Interviewer: The target is the beta subunit of benzoate 1,2-dioxygenase from Burkholderiales: MDEARRRLAGELVAREAQLLDERAWDTWLALYEDDAQFWVPTWRDEAELTQDPSQELSFMYLAGRKMLAERVFRITSGRSAASLPLPRTNHLVTGLLVTATGADSVVVHSAWSSHVYAHKDASLTTYTGRYEHVLAWSGDAFRIRRKKIILINDRLASQVDFFYL

The starting design is an 83-residue minibinder: MDLYRRADKILREVRKFIKAANENPSSFSFKDIKELASKLEELIQLKKEAEESGEFSEENFKVLDKMIRELKRLLVKMFKRNR

The two are predicted to dock like this:
């Protein structure tokens, strides 16, 4: 794999997280392929994640950029009461490992945490785990084919929104 | 997440049952039909609990509904075959 492409893959993963914290929704959405998946599996047991979001449950599964755009619309239009006022977020991503998976595709594995500050009760919640980003080369840039967010939690105290992740 | 783990466990058990029934339908008895009906009831109850909790997404309810429909279809087939 080209070293320049490896660097661009890592930068995209970092940039994706930064765009969420900046609330740069349109720029964030543009990173995703039309048919991209945004997926947070659940844990089957102590060791295994769910594997098939069509047959098993997910904490979140958004198939296609249109579904992501719908989620963005919900938080920007004020139609989701749970999203207002919008929590502030800080995403930390580290330990990036890039692996070629085809002539024009890579997987980036990383460790991740986010801190979510809810204005309503001044609470600070941490989410943490690992990312798997499947990236596809478009000729001049990578796009996200799948973002998989592996939470260390097998239970959630409250509903999680996409931009926490 | 007690509700998510319970749901995933039941879905796995149901999938195994459906696979076994499809692969070897002649091996199924009236006892198996009763077990299938019990699993269907369990899924319906779990769906009701998930509706009350508000924890599940629309996508998760689609997964539950699909499995409930498949179980109902299998149950009908097994009753017809065992008459």

Where do they meet?

Designer: Mainly at the target's loop residues Thr42 to Asp45 and Gln55 to Ser58, with Phe59 and Asp154 alongside. The binder's first and third helices gather around target Leu57. All the structures are models, and every binding outcome is a prediction drawn from them.

Interviewer: Does Asp8Asn, in the binder's first helix, sacrifice binding strength?

Designer: Asp8 hydrogen-bonds to target Thr42 and the Leu57 backbone, and rests against Leu57. Predicted strength improves greatly, so this mutant becomes the parent for what follows. Asn8 keeps those contacts and adds target Glu56, which also forms a salt bridge with binder Arg12. The neutral amide probably preserves the hydrogen bonding without putting a negative charge beside Glu56.

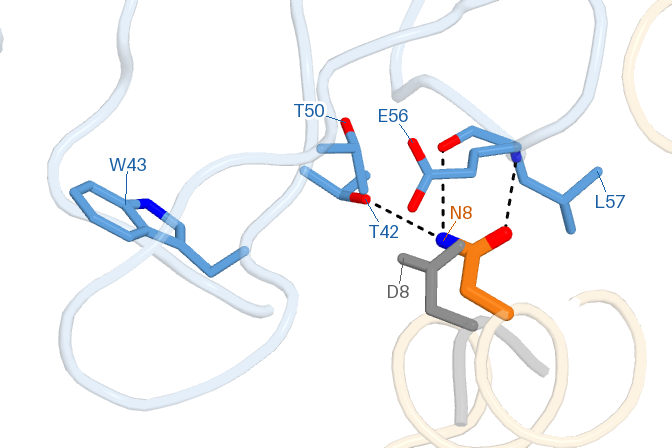
Asp8Asn near target Thr42, Glu56 and Leu57, with the old side chain gray, the new one orange and target residues blue. Here and below, any dashes link polar atoms that lie close in one sampled model; the description keeps to bonds found in a majority of the models.

Interviewer: Does Glu59Asp bind less or more avidly than the parent?

Designer: Glu59, in the third helix, forms a salt bridge with target Arg71. The mutant is predicted to bind about equally. Asp59 keeps the bridge, so the shorter acid apparently does the same job.

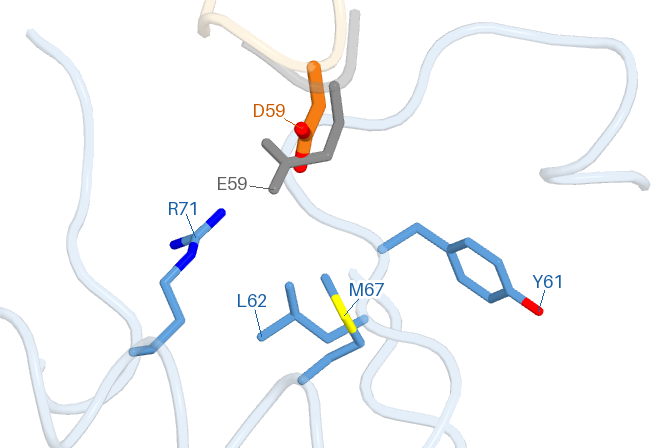
Glu59Asp with target Tyr61 and Arg71.

Interviewer: Does Arg5Tyr bring about stronger binding?

Designer: Arg5, in the first helix, lies against target Arg44 and Asp45 and pairs with Asp154. Predicted binding just matches the parent's. Tyr5 keeps only the Arg44 contact, which suggests the salt bridge is dispensable.

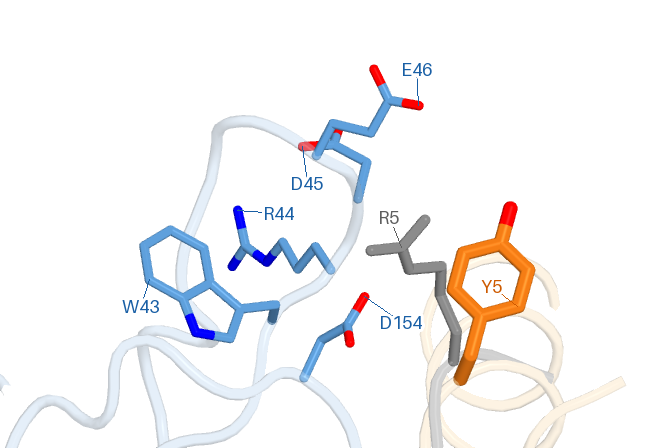
Arg5Tyr with target Arg44, Asp45 and Asp154.

Interviewer: Is the binder worse after Tyr4Val + Glu58Trp + Glu59Arg + Asn60Val?

Designer: Tyr4 touches target Thr42, Leu57 and Phe59, while Asn60 touches Leu57 and hydrogen-bonds to the Ser58 backbone. Glu59 pairs with target Arg71, and Glu58 has no steady partner. Predicted binding is far worse, and the model finds no reliable placement. Losing an aromatic ring and a hydrogen bond could contribute, as could a positive charge near Arg71, but the effects can't be separated.

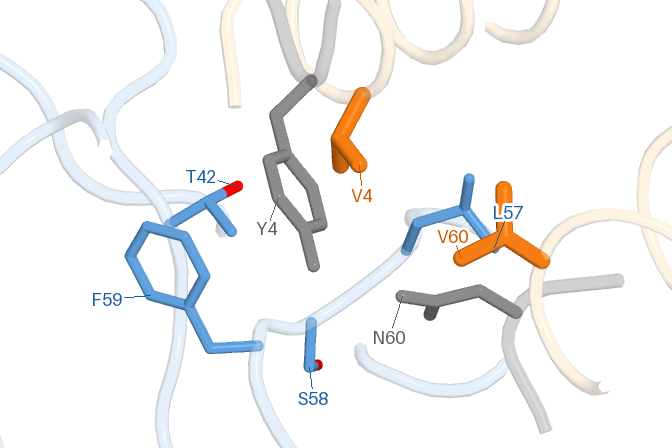
Tyr4Val and Asn60Val with target Thr42, Leu57, Ser58 and Phe59.

Interviewer: Does Glu58Arg cost any strength?

Designer: Glu58, in the third helix, makes no lasting target contact. Predicted strength is preserved. Arg58 makes none either, which probably explains why reversing the charge matters so little.

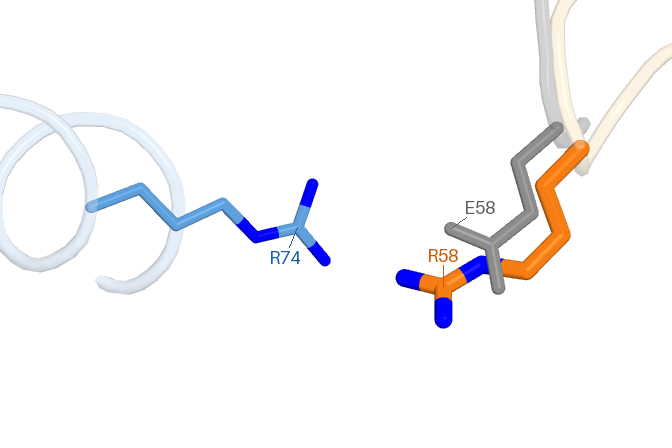
Glu58Arg with target Arg74.

Interviewer: Is Arg15His + Glu55Gln + Phe56Tyr + Leu64Ile less or more avid than the parent?

Designer: Arg15 touches target Gln55 and hydrogen-bonds to its backbone. Glu55, in a binder loop, grazes target Arg155 and Leu156, while Phe56 and Leu64 rest on Leu57. The prediction is about equal avidity. His15 keeps both Gln55 interactions, and Gln55 of the binder brushes target Gln159. Tyr56 and Ile64 largely let go of target Leu57, but binder Phe61 reaches it, perhaps compensating.

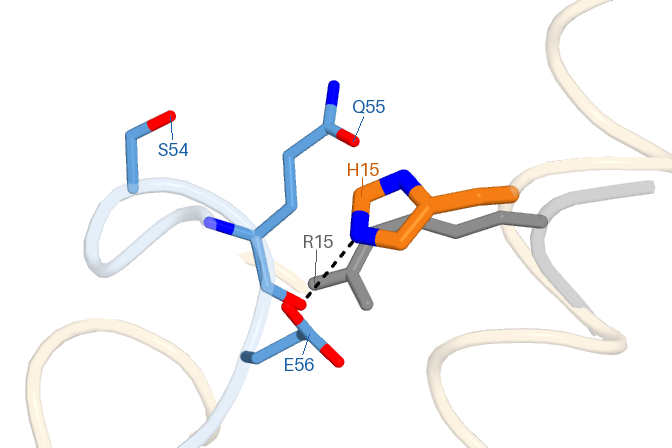
Arg15His with target Ser54, Gln55 and Glu56.

Interviewer: Does Arg5Ile + Ala7Leu + Asn60His + Leu64Ile strengthen binding?

Designer: Arg5 meets target Arg44, Asp45 and Asp154. The other three touch target Leu57, with Asn60 also bonding to the Ser58 backbone. Predicted binding weakens sharply. Leu7 and His60 keep their predecessors' contacts, but Ile5 and Ile64 only skim the target, and binder Phe56 loses Leu57. Larger side chains may crowd that leucine, though the contacts don't clearly explain so large a drop.

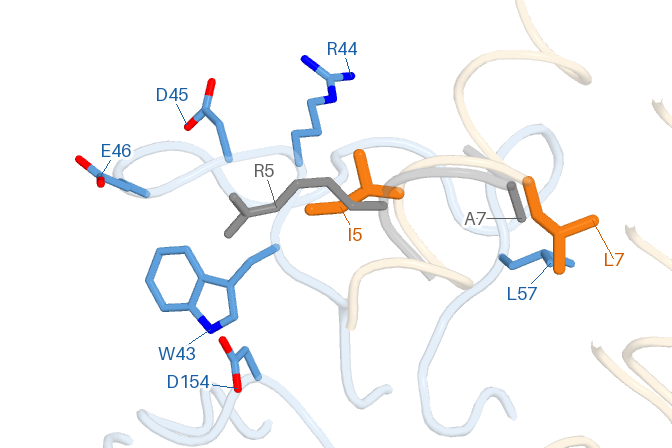
Arg5Ile and Ala7Leu with target Arg44, Asp45, Leu57 and Asp154.

Interviewer: Does Asn8His + Ser57Thr + Glu58Trp + Asn60Met make a worse binder?

Designer: Asn8 hydrogen-bonds to target Thr42 and the Leu57 backbone, and Asn60 to the Ser58 backbone. Binder Ser57 and Glu58 have no steady partners. Yes, it is predicted to bind worse. The binder shifts, with His8 keeping Thr42 and bonding to the target's Trp43 backbone, and Thr57 reaching target Phe59. The backbone bonds to Leu57 and Ser58 disappear, and binder Tyr4 loses Thr42 and Leu57. The new contacts seem a poor exchange.

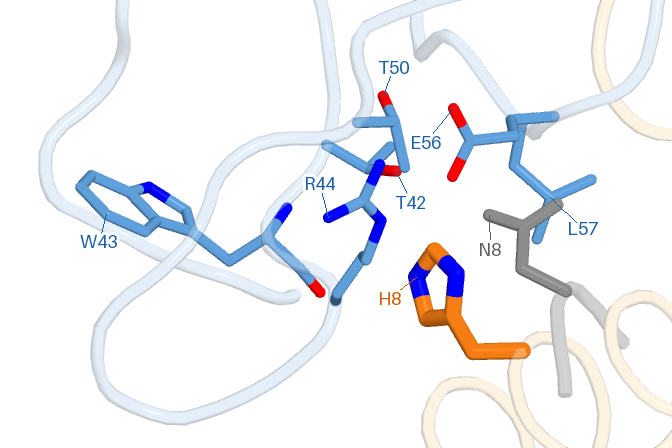
Asn8His with target Thr42, Trp43, Arg44 and Leu57.

Interviewer: Does Arg5Glu + Arg12Tyr + Leu36Ile + Lys39Leu sacrifice strength?

Designer: Arg5 pairs with target Asp154, and Arg12 with target Glu56, despite sitting near the like-charged Arg44. Leu36 and Lys39, in the second helix, lack steady target contacts. Much of the predicted strength is lost. Glu5 barely reaches Arg44, Tyr12 leans on it, and binder Asn8 stops packing against Glu56 and Leu57. An acid near target Asp45 and Asp154 may be unwelcome, but no single mutation can be blamed.

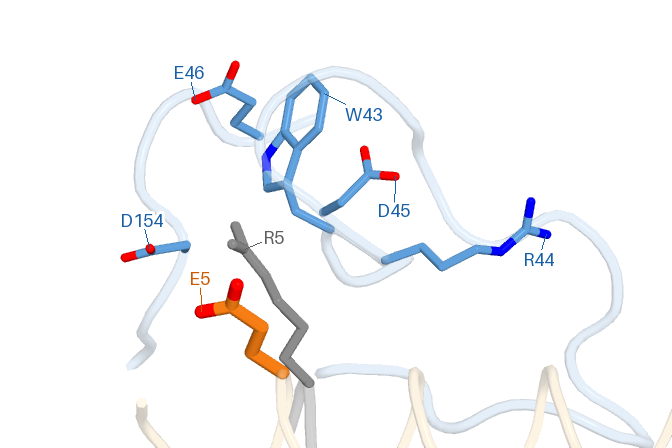
Arg5Glu with target Arg44, Asp45 and Asp154.

Interviewer: How does the avidity of Arg5Leu + Asn8Lys + Glu55Phe + Glu59Val compare with the parent's?

Designer: Arg5 and Glu59 bridge to target Asp154 and Arg71, Asn8 bonds to Thr42 and Leu57, and Glu55 grazes Arg155 and Leu156. The mutant is predicted to bind far less avidly. In a shifted pose, Lys8 bonds to the target's Trp43 and Arg44 backbone instead. Leu5 meets target Arg155, Phe55 meets Ser158 and Gln159, and Val59 meets Tyr61. Lysine may be too long for the asparagine's hydrogen bonds, although it isn't tested alone.

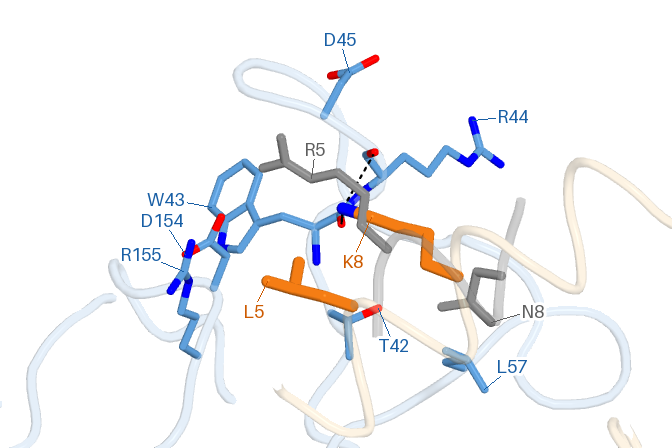
Asn8Lys and Arg5Leu with target Thr42, Trp43, Arg44, Leu57 and Arg155.

Interviewer: Does Glu59His bring about stronger binding?

Designer: Glu59 has its salt bridge to target Arg71. Yes, stronger binding is predicted, and this mutant becomes the parent. His59 gives up the bridge, hydrogen-bonds to the target's Pro53 backbone and packs against Tyr61. A ring that can both pack and hydrogen-bond seems to suit this spot better than either acid. Binder Arg12 also loses its bridge to target Glu56, so that one looks optional too.

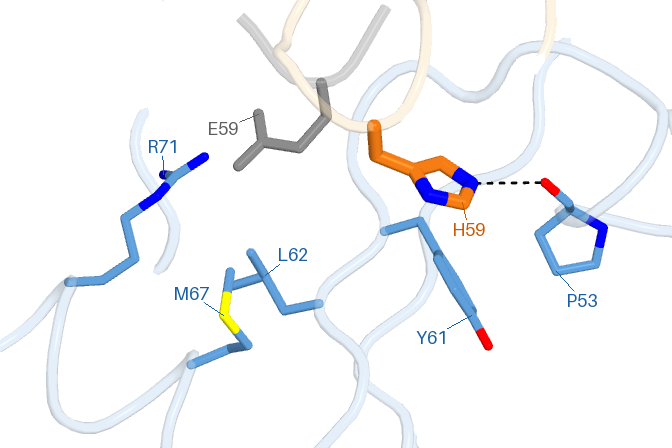
Glu59His with target Pro53, Tyr61 and Arg71.

Interviewer: Is the binder worse after Tyr4Gln + Asn8Leu + Leu11Gln + Leu64Arg?

Designer: Tyr4 lies against target Thr42, Ser58 and Phe59, Asn8 supplies its hydrogen bonds, and both leucines touch target Leu57. Predicted binding is far worse. The pose moves, and Leu8 packs without hydrogen bonding. Gln4 and Gln11 bond to the target's Ser58 and Leu57 backbone respectively, while Arg64 hardly reaches Leu57. Polar groups replacing the greasy cover around Leu57 plausibly hurt, as may losing the amide at position 8.

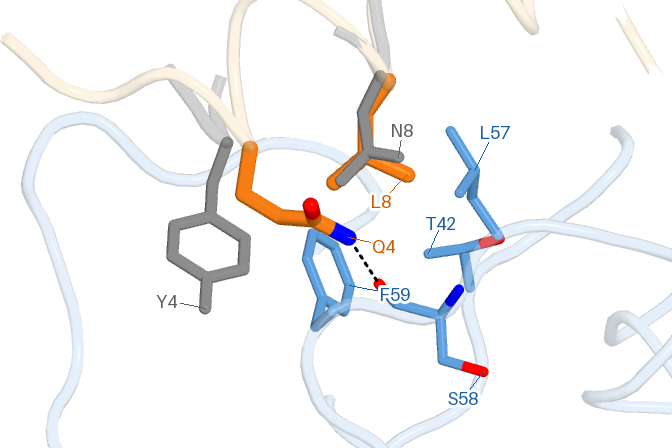
Asn8Leu and Tyr4Gln with target Thr42, Leu57, Ser58 and Phe59, the old binder overlaid on the new pose.

Interviewer: Does Phe30Glu give up any strength?

Designer: Phe30, in the second helix, has no steady target contact. Predicted strength holds. Glu30 has none either, so the position is probably too remote to matter.

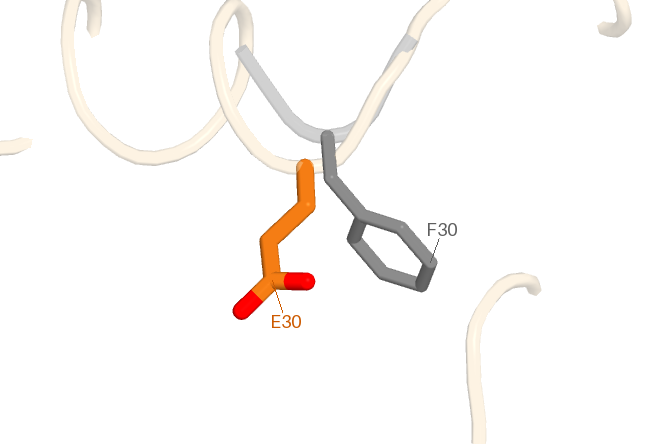
Phe30Glu, with no target residue close enough to draw.

Interviewer: Does Leu64Ile on its own bind less or more avidly?

Designer: Leu64, in the third helix, touches target Leu57. About equally avidly, the model predicts. Ile64 keeps the contact, so either hydrophobic shape seems adequate here.

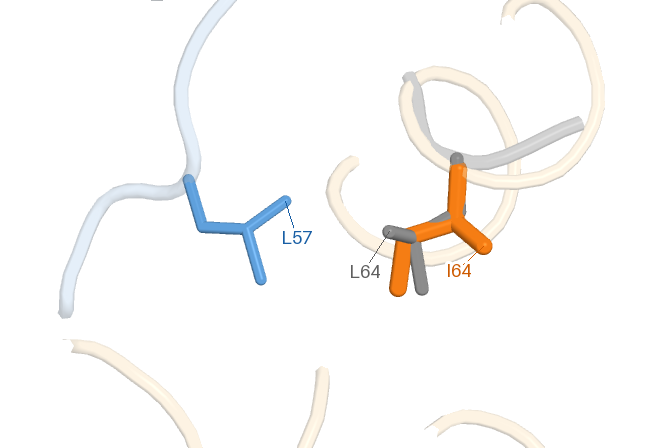
Leu64Ile with target Leu57.

Interviewer: Does Phe30Glu + Ser38Thr + Phe56Leu + Glu70Gly yield stronger binding?

Designer: Only Phe56 has a steady target contact, with Leu57. Yes, predicted binding is stronger, and all four mutations carry into the new parent. Leu56 still touches target Leu57 and the others stay clear, so the contacts don't explain the gain. Phe30Glu alone makes little difference, and the other three aren't tested singly.

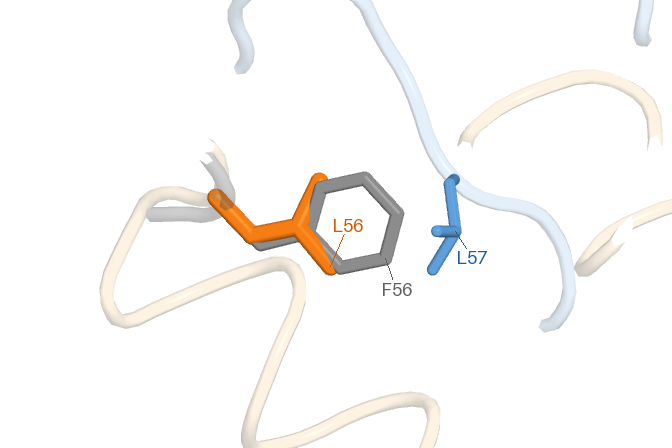
Phe56Leu with target Leu57.

Interviewer: Is Arg5Pro + Asn8His + Arg12Gln + Leu64Glu a worse binder than the parent?

Designer: Arg5 meets target Asp45 and Asp154, Asn8 bonds to Thr42 and Leu57, Arg12 lies against Arg44, and Leu64 against Leu57. It is predicted to be far worse, with no dependable docked position. Proline may distort the first helix, histidine may disrupt the hydrogen bonds, and glutamate brings charge to a hydrophobic contact. Any of these could contribute.

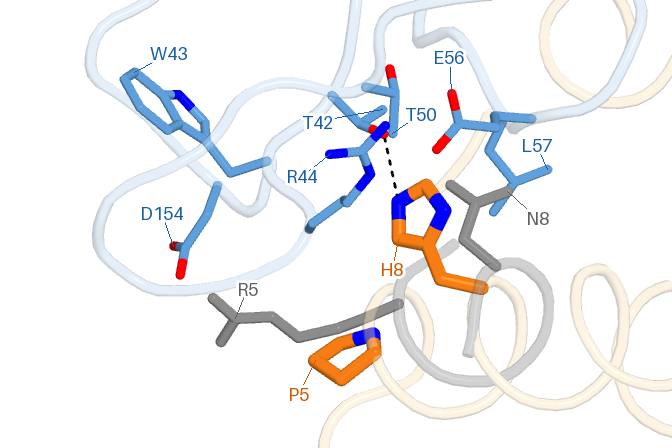
Asn8His and Arg5Pro with target Thr42, Leu57 and Asp154.

Interviewer: Does Arg73Lys sacrifice strength?

Designer: Arg73, in the third helix, has no regular target partner. Predicted strength is preserved. Lys73 also stays off the target and keeps the positive charge, so presumably little changes.

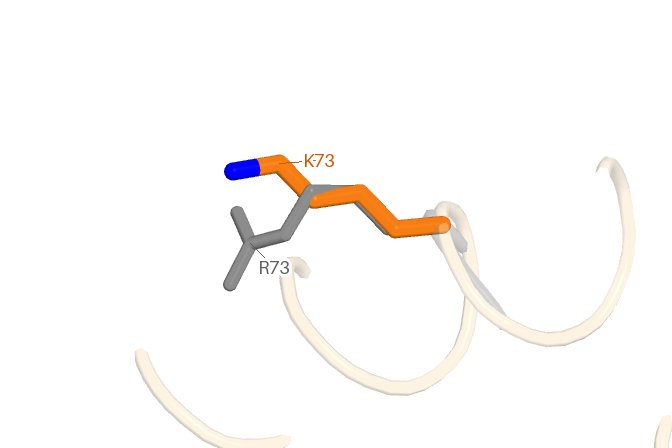
Arg73Lys, with no target residue near enough to show.

Interviewer: Does Ala7Gly bind less or more avidly?

Designer: Ala7, in the first helix, touches target Leu57. Predicted avidity is about equal, so the parent stays. Gly7 barely reaches Leu57, and binder Tyr4 and Leu56 lose it too. The remaining contacts around that leucine apparently suffice.

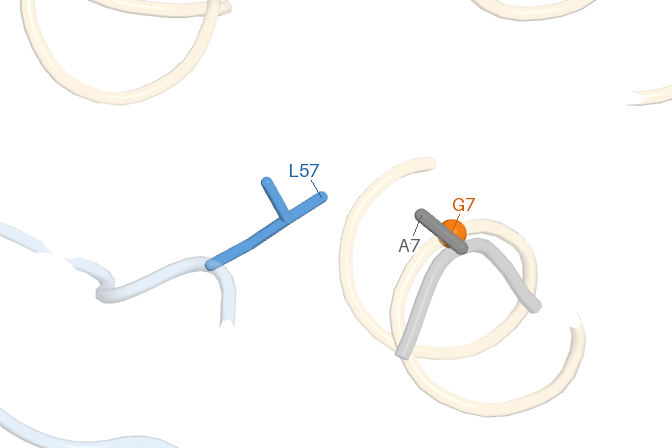
Ala7Gly with target Leu57.

Interviewer: Which design is best overall?

Designer: The one carrying Asp8Asn + Phe30Glu + Ser38Thr + Phe56Leu + Glu59His + Glu70Gly. It has a confidently modeled interface and is predicted to bind far better than the start. Its sequence is: MDLYRRANKILREVRKFIKAANENPSSFSEKDIKELATKLEELIQLKKEAEESGELSEHNFKVLDKMIRGLKRLLVKMFKRNR

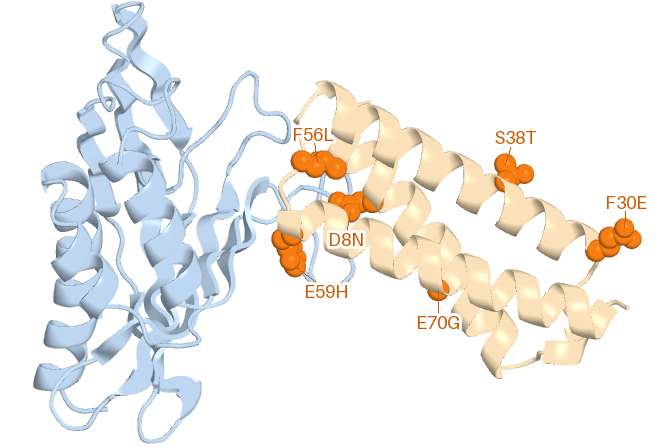
The final complex, with the target pale blue, the binder pale orange and side chains that differ from the start as orange spheres.

Interviewer: So what does this target want from a binder?

Designer: The predictions favor a largely hydrophobic cradle for target Leu57, made of binder Tyr4, Ala7, Leu11, Leu56, Val63 and Leu64, with room for glycine at 7 or isoleucine at 64. Around it they favor hydrogen bonds, mostly to the target's backbone: Asn8 to Thr42 and Leu57, Arg15 to Gln55, Asn60 to Ser58, and His59 to Pro53, with its ring against Tyr61. The neutral amide at binder position 8 and the histidine at 59 have the clearest support, while individual salt bridges seem expendable.

They argue against an acid at 8. More tentatively, since these changes only come in groups, they disfavor histidine, lysine or leucine there, an acid or proline at 5, loss of the ring at 4, and polar or charged replacements for the leucines at 11 and 64.